# Shaping a minibinder for Immunity protein 53

The starting design is a helical minibinder of 93 residues that lays its second helix across Immunity protein 53 from Actinomycetes. The target sequence used here may be just one domain of that protein. All structures and binding effects described are predicted by computation, and none has been measured.

Target sequence: MSAFRFVQDWYAAQCDGEWEHEFGMTIKTLDNPGWIFEIDIAHTSADGRRLTKALTEPGPARWIWSWCDGRKFGAACDPASLEDAFARFRAFIEKTL

Starting binder sequence: GPAEERALMRDIRDFLRDAGKKKLSEADRKVLQVLRRFYIGYGYGVDMTDDDLDEWYDQLEAHADGASPELKDLAVRLQPLIAKVKAEQQAAQ

Predicted starting complex, target first:
Amino acid sequence: MSAFRFVQDWYAAQCDGEWEHEFGMTIKTLDNPGWIFEIDIAHTSADGRRLTKALTEPGPARWIWSWCDGRKFGAACDPASLEDAFARFRAFIEKTL
Amino acid sequence: GPAEERALMRDIRDFLRDAGKKKLSEADRKVLQVLRRFYIGYGYGVDMTDDDLDEWYDQLEAHADGASPELKDLAVRLQPLIAKVKAEQQAAQ
Repeated sequence: MSAFRFVQDWYAAQCDGEWEHEFGMTIKTLDNPGWIFEIDIAHTSADGRRLTKALTEPGPARWIWSWCDGRKFGAACDPASLEDAFARFRAFIEKTL
Repeated sequence: GPAEERALMRDIRDFLRDAGKKKLSEADRKVLQVLRRFYIGYGYGVDMTDDDLDEWYDQLEAHADGASPELKDLAVRLQPLIAKVKAEQQAAQ
């Protein structure tokens, strides 16, 4: 299963008629450049789970970092690494990160 | 002030856009990493804990003198803004 499919399926599983009225996800471009991906984990089975591990940067053109404050997971990455940002979320949810 | 802060953020963005085309020393890469993380946190409202801000300030202090003149200029200008942001976060707690 691709990391994109994982994110899509996970979001769909949170939609219960109530959660999606207050919570959700965003994917935006950054002007430095890159992507930022943020998704709420509040009021899900992952609520309160934190991520202190963060940065992979083998070079100035290849970078990704991720975080979670217990309510929202986020990742930011270079323009070519959006799938890797989704994979970070999958690993976080599956507790393999 | 606000005008200097806006100019700094613009200069950081412009450097980051071209950074992949440059030969960067280890000191350059340490400074670059702080610039990128601060730019995204400050400009896009992403997690900048007190510990992050302390680490970033210390990394700039440790590596700015060994970095290229352009990166040193950005680092020296960024340090007081990092300190200001940390103070504002602590006051809001």

Along helix 2, the binder's Arg37, Ile40 and Tyr44 cover a nonpolar surface that includes the target's Leu30, Trp63 and Trp65, and Val46 in the following loop reaches the target's Trp67. The binder's Arg13 and Leu16, from helix 1, join Tyr39 and Tyr44 around a target loop carrying Asp31 and Asn32. Near the start of helix 2, the binder meets the target's stretch from Glu57 to Pro60.

Each mutant is compared with the working design, the best one up to that point.

## Around the target's Glu57 and Asn32

What does Arg36His do? The binder's Arg36, in helix 2, forms a salt bridge with the target's Glu57, hydrogen bonds to the backbone of Pro60 and rests against Trp63.

Computed binding goes down sharply, and the mutant cannot be placed on the target with confidence. Histidine is shorter than arginine and mostly uncharged, so it probably cannot span the same partners.

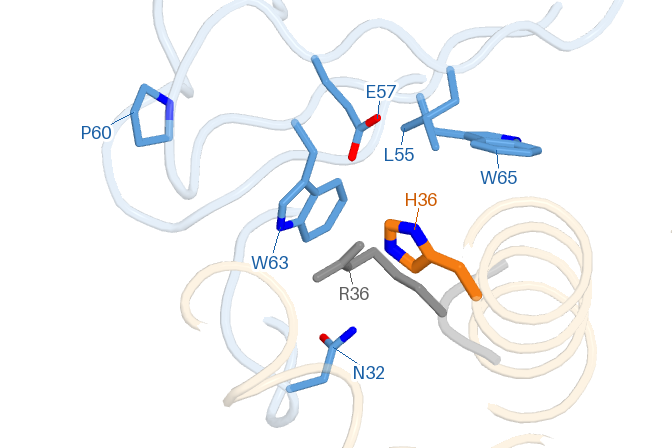
Arg36His near Asn32, Leu55, Glu57, Pro60, Trp63 and Trp65, with the old side chain in gray, the new one in orange and target residues in blue. The close-ups each come from a single predicted structure, whose polar contacts are dashed; the text counts only contacts that most of the models share.

In helix 1, the binder's Leu16 leans on the target's Asn32. How does Leu16Val fare?

The predicted effect is strongly negative. Valine only grazes Asn32, and the binder's Arg29 loses its hydrogen bond to the target's Glu57 backbone. The shorter side chain may leave a gap, and branching next to the backbone also suits a helix less well.

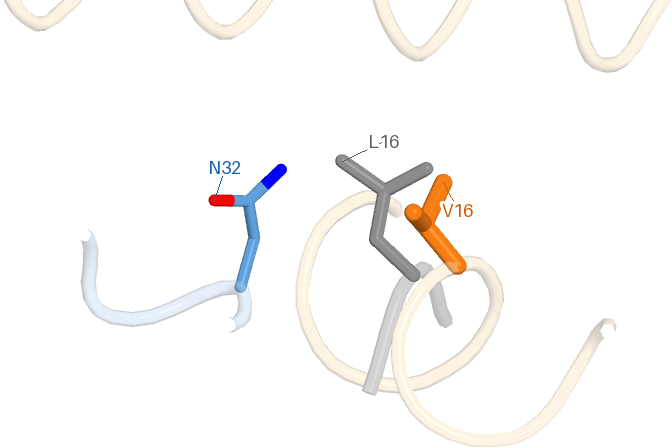
Leu16Val beside the target's Asn32.

What if Leu16His puts a polar ring against the same Asn32?

This replacement is predicted to diminish binding greatly. Histidine does touch Asn32 and even hydrogen bonds to it. Elsewhere, the binder's Arg37 picks up the target's Leu55, while Arg29 again releases the Glu57 backbone. A new hydrogen bond apparently cannot make up for leucine's nonpolar shape.

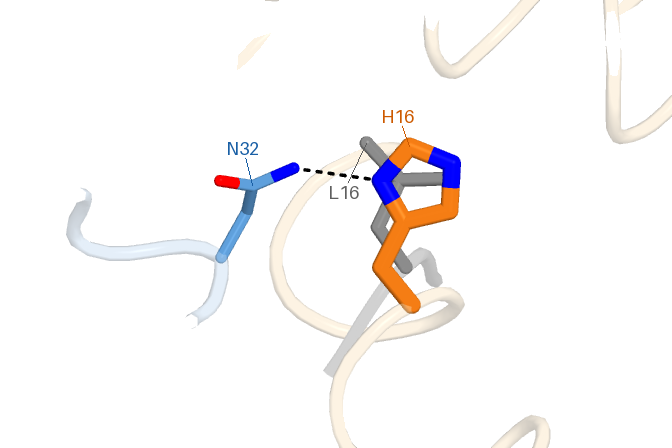
Leu16His with the target's Asn32.

The binder's Leu32, early in helix 2, sits against the target's Pro60. What follows from Leu32Val?

Computed binding is essentially unchanged. Valine leaves Pro60 and just brushes Glu57, with the same shifts at Arg37 and Arg29 as in the previous mutant. Those shifts therefore seem unlikely to explain that mutant's decline, and this contact with Pro60 looks dispensable. The working design keeps leucine.

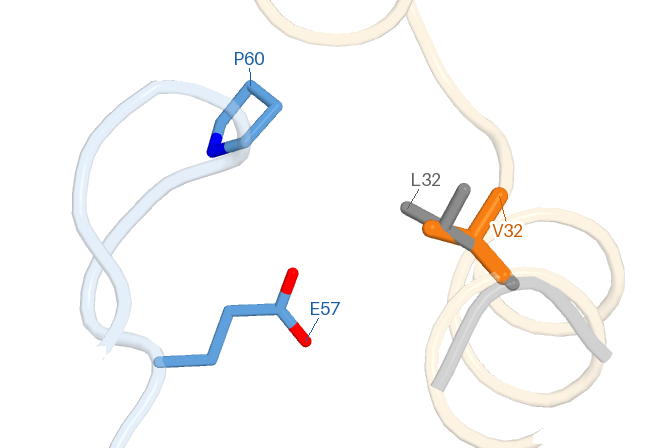
Leu32Val near the target's Glu57 and Pro60.

## Helix 2 and the target's loops

The binder's Tyr39 lies against the target's Asp31 and Asn32 and hydrogen bonds to Asp31. What happens when Tyr39Phe removes its hydroxyl group?

Computed binding drops steeply. The ring still meets Asn32, but both the hydrogen bond and the packing with Asp31 disappear. The Arg37 and Arg29 shifts recur. Since only the hydroxyl differs, it likely serves to hold the ring against the aspartate.

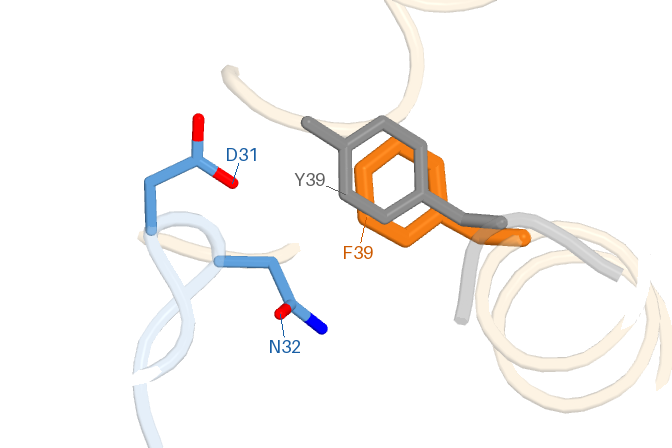
Tyr39Phe beside the target's Asp31 and Asn32.

How does Tyr39Glu compare, with a carboxylate in place of the ring that touches Asp31 and Asn32?

Its predicted effect is also strongly negative. Glutamate hydrogen bonds to Asn32 but brings a negative charge close to Asp31. The binder's Ile40 loses the target's Leu30, alongside the familiar Arg37 and Arg29 shifts. Repulsion probably adds to the cost of losing tyrosine's ring and hydrogen bond donor.

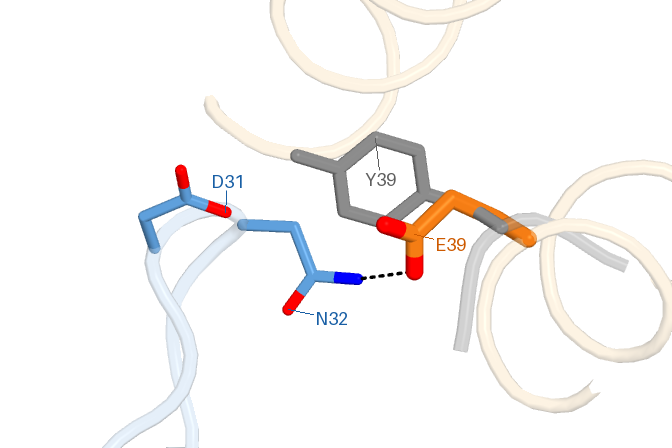
Tyr39Glu with the target's Asp31 and Asn32.

The binder's Arg29 hydrogen bonds to the backbone of the target's Glu57 and Pro58. What comes of deleting its side chain with Arg29Gly?

The predicted effect is neutral, and arginine stays in the working design. Glycine makes no lasting contact with the target. The arginine's bonds may be worth little because water can satisfy the same groups at the edge of an interface.

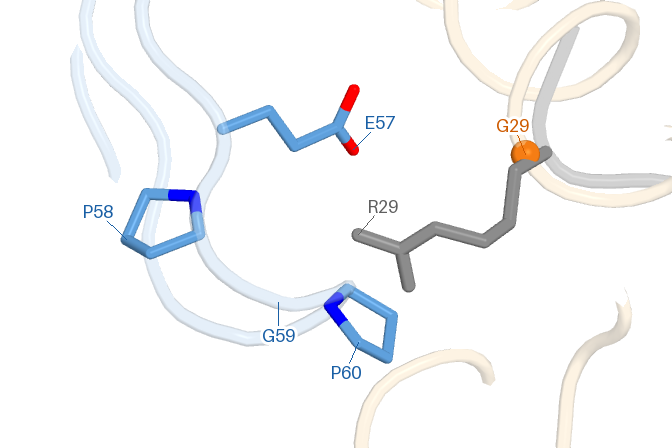
Arg29Gly near the target's Glu57, Pro58, Gly59 and Pro60.

At the far end of helix 2, the binder's Tyr44 covers the target's Leu30 and hydrogen bonds to both the backbone and side chain of Asp31. What is the result of Tyr44Asp?

Computed binding goes down. Aspartate still touches Leu30, but the bonds to Asp31 are gone, as is Arg29's bond to the Glu57 backbone. A short, negatively charged side chain is likely a poor stand-in for a long hydrogen bond donor here.

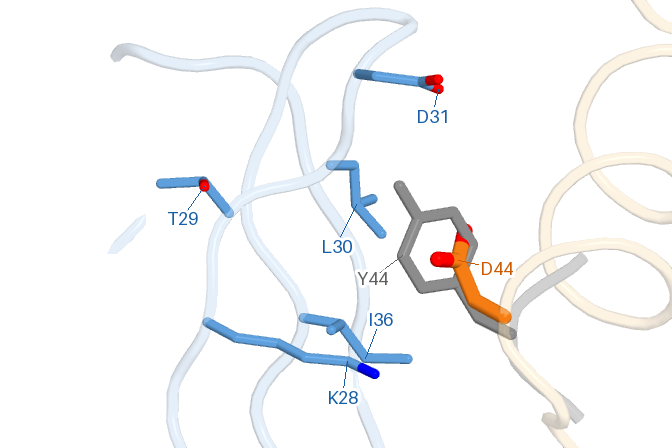
Tyr44Asp among the target's Lys28, Thr29, Leu30, Asp31 and Ile36.

## In and beyond the binder's helices

The binder's Gly41, within helix 2, has no persistent contact with the target. What does Gly41Ala change?

It is predicted to boost binding greatly, and this mutant becomes the working design. Alanine itself only skims the target's Trp65, but the packing around it grows: the binder's Ile40 reaches Ala76, Trp56 meets Trp65, and Arg37 touches Leu55. Arg29 gives up its bond to the Glu57 backbone. Alanine favors a helix much more than glycine does, so it may steady helix 2 and help neighboring side chains settle onto the target.

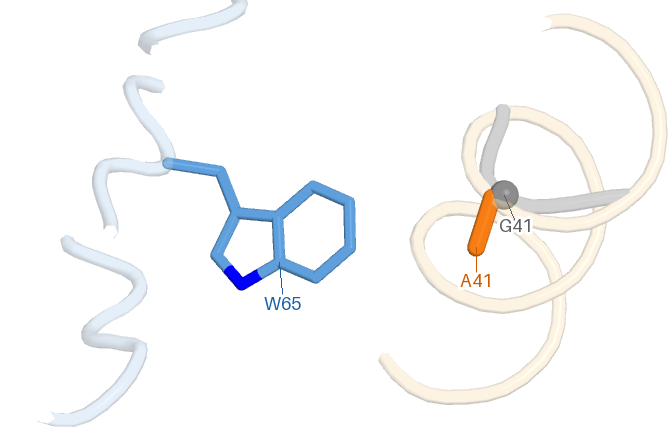
Gly41Ala beside the target's Trp65.

With Ala41 in place, what about Gln79Met? The binder's Gln79 lies in helix 4 and does not engage the target.

Computed binding holds about level. Methionine makes no contact either, which fits a position away from the interface, and the replacement is not kept.

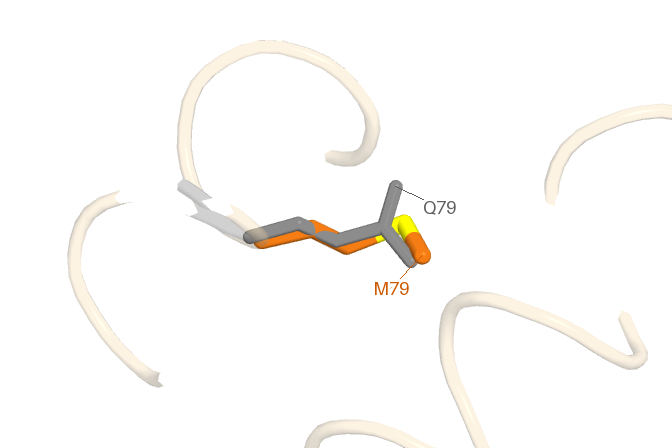
Gln79Met, with no target residue near enough to be drawn.

Leu16Ile swaps the leucine resting on the target's Asn32 for its isomer. How does the design respond?

Computed binding falls a long way. Isoleucine still lies against Asn32, so the contacts do not explain the result. Like valine, it branches next to the backbone and may fit helix 1 less comfortably.

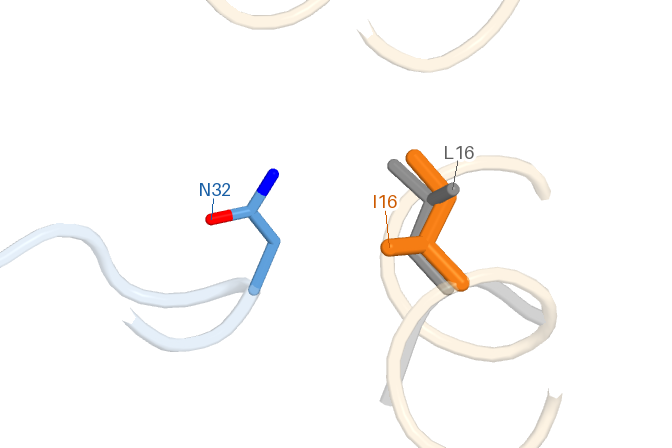
Leu16Ile next to the target's Asn32.

## The target's tryptophans and the Asp31 loop

The binder's Val46, in the loop after helix 2, touches the target's Trp67. What does the extra carbon of Val46Ile bring?

The predicted effect is heavily negative. Isoleucine keeps Trp67 and adds the target's Ile36, but the binder's Tyr44 loses its hydrogen bonds to Asp31. The added bulk plausibly nudges Tyr44 out of position, so a gain in packing at one residue costs its neighbor.

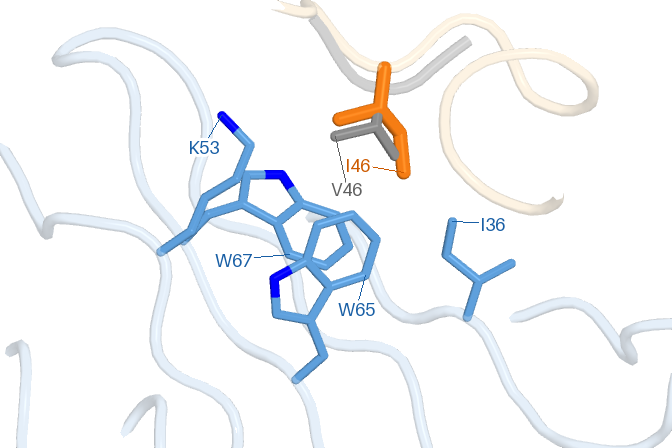
Val46Ile among the target's Ile36, Lys53, Trp65 and Trp67.

In the working design, the binder's Arg36 pairs with the target's Glu57 and lies along Trp63. What happens with Arg36Asn?

It is predicted to diminish binding severely. Asparagine keeps Trp63 and hydrogen bonds to Asn32, but has no salt bridge. The binder's Gln33 gains contact with Glu57, while Tyr39 loses its packing against Asp31 and the backbone of Asp47 loses a hydrogen bond to the target's Lys53. As with histidine, the loss of arginine's length or charge may alter how the helix sits.

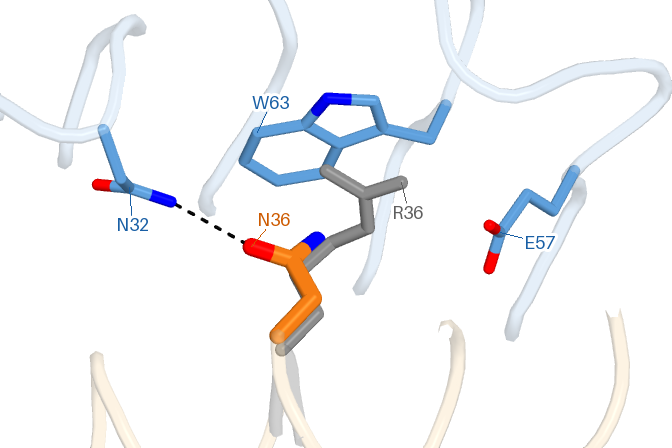
Arg36Asn with the target's Asn32, Glu57 and Trp63.

What does Tyr39Leu make of the site where tyrosine bonds to the target's Asp31 and flanks Asn32?

Computed binding goes far down, and no reliable arrangement of the complex emerges. Leucine has neither ring nor hydroxyl. Together with the phenylalanine and glutamate mutants, this suggests that the site needs a hydrogen bond donor with tyrosine's reach.

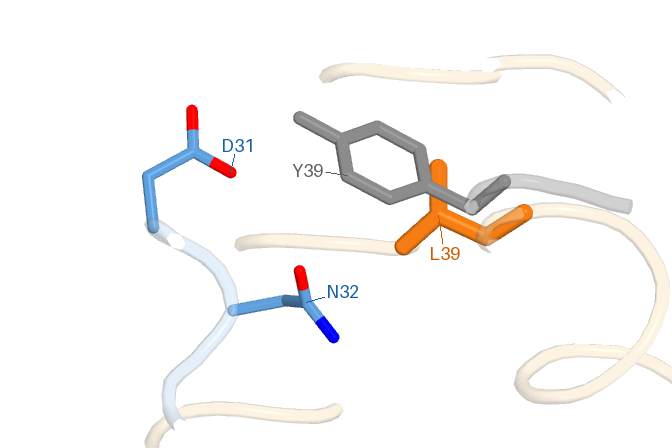
Tyr39Leu near the target's Asp31 and Asn32.

Leu16Lys places a positive charge where leucine meets the target's Asn32, next to the acidic Asp31. How does that turn out?

The predicted effect is strongly negative, and the binder's placement becomes too uncertain to read contacts from. Lysine may be costly to tuck into a space that suits a nonpolar side chain. With valine, histidine and isoleucine also failing, leucine's particular shape seems to matter.

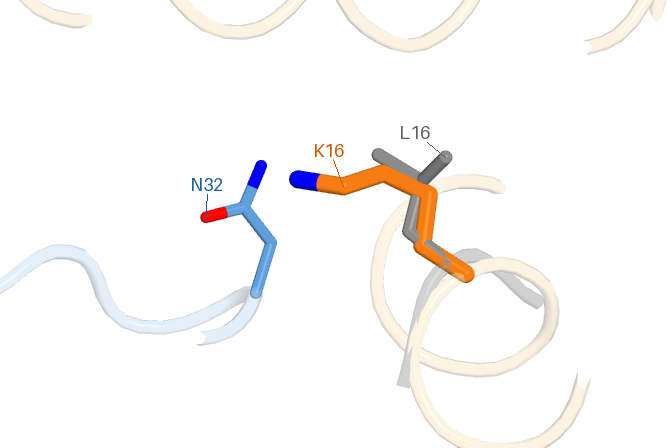
Leu16Lys, laid onto the earlier design's pose, beside the target's Asn32.

The binder's Arg37, in helix 2, now lies across the target's Leu55 and Trp65. What is the effect of Arg37Met?

Computed binding goes up, and the replacement is carried forward. Methionine keeps both contacts, probably offering similar flexible packing without holding a charge against a nonpolar patch. The gain comes even though the binder's Arg13 and Arg36 lose their salt bridges to the target's Asp31 and Glu57, respectively. Arginine's value at position 36 thus seems to go beyond that pairing.

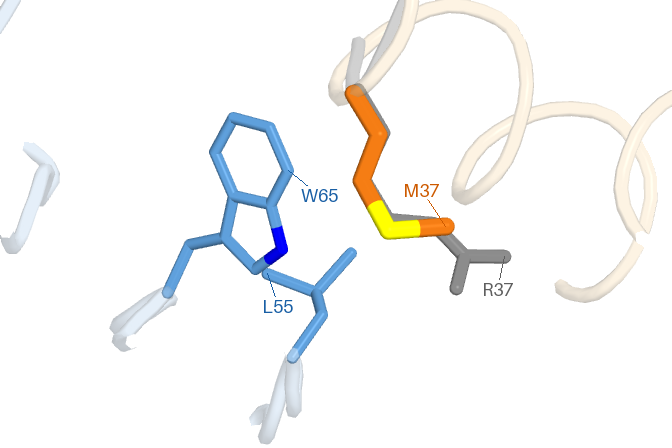
Arg37Met against the target's Leu55 and Trp65.

## The whole interface

The best design is Gly41Ala/Arg37Met. Its computed binding is far above that of the starting design, and its interface is predicted with confidence.

Final binder sequence: GPAEERALMRDIRDFLRDAGKKKLSEADRKVLQVLRMFYIAYGYGVDMTDDDLDEWYDQLEAHADGASPELKDLAVRLQPLIAKVKAEQQAAQ

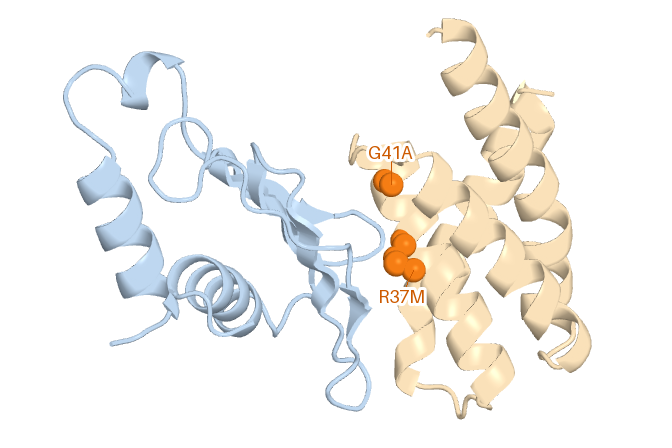
The final complex, with the target in pale blue, the binder in pale orange and the side chains that differ from the start as orange spheres.

The predictions favor a steady helix 2 that presents nonpolar side chains to the target's Leu55, Trp63, Trp65 and Trp67. On the binder, that means methionine over arginine at 37, alanine over glycine at 41, and valine over the larger isoleucine at 46. Ile40, which was never varied, lies in the middle of this patch.

At the target's Asp31 and Asn32, the predictions favor binder tyrosines at 39 and 44, with their hydrogen bonds to Asp31 intact, and leucine at 16. They also favor the long arginine at 36, beside the target's Trp63. Binder positions 29, 32 and 79 tolerate the replacements tried without gaining from them.

The changes they disfavor are acidic side chains facing Asp31, shorter residues at 36, bulk that disturbs Tyr44, and polar or differently branched substitutes for Leu16.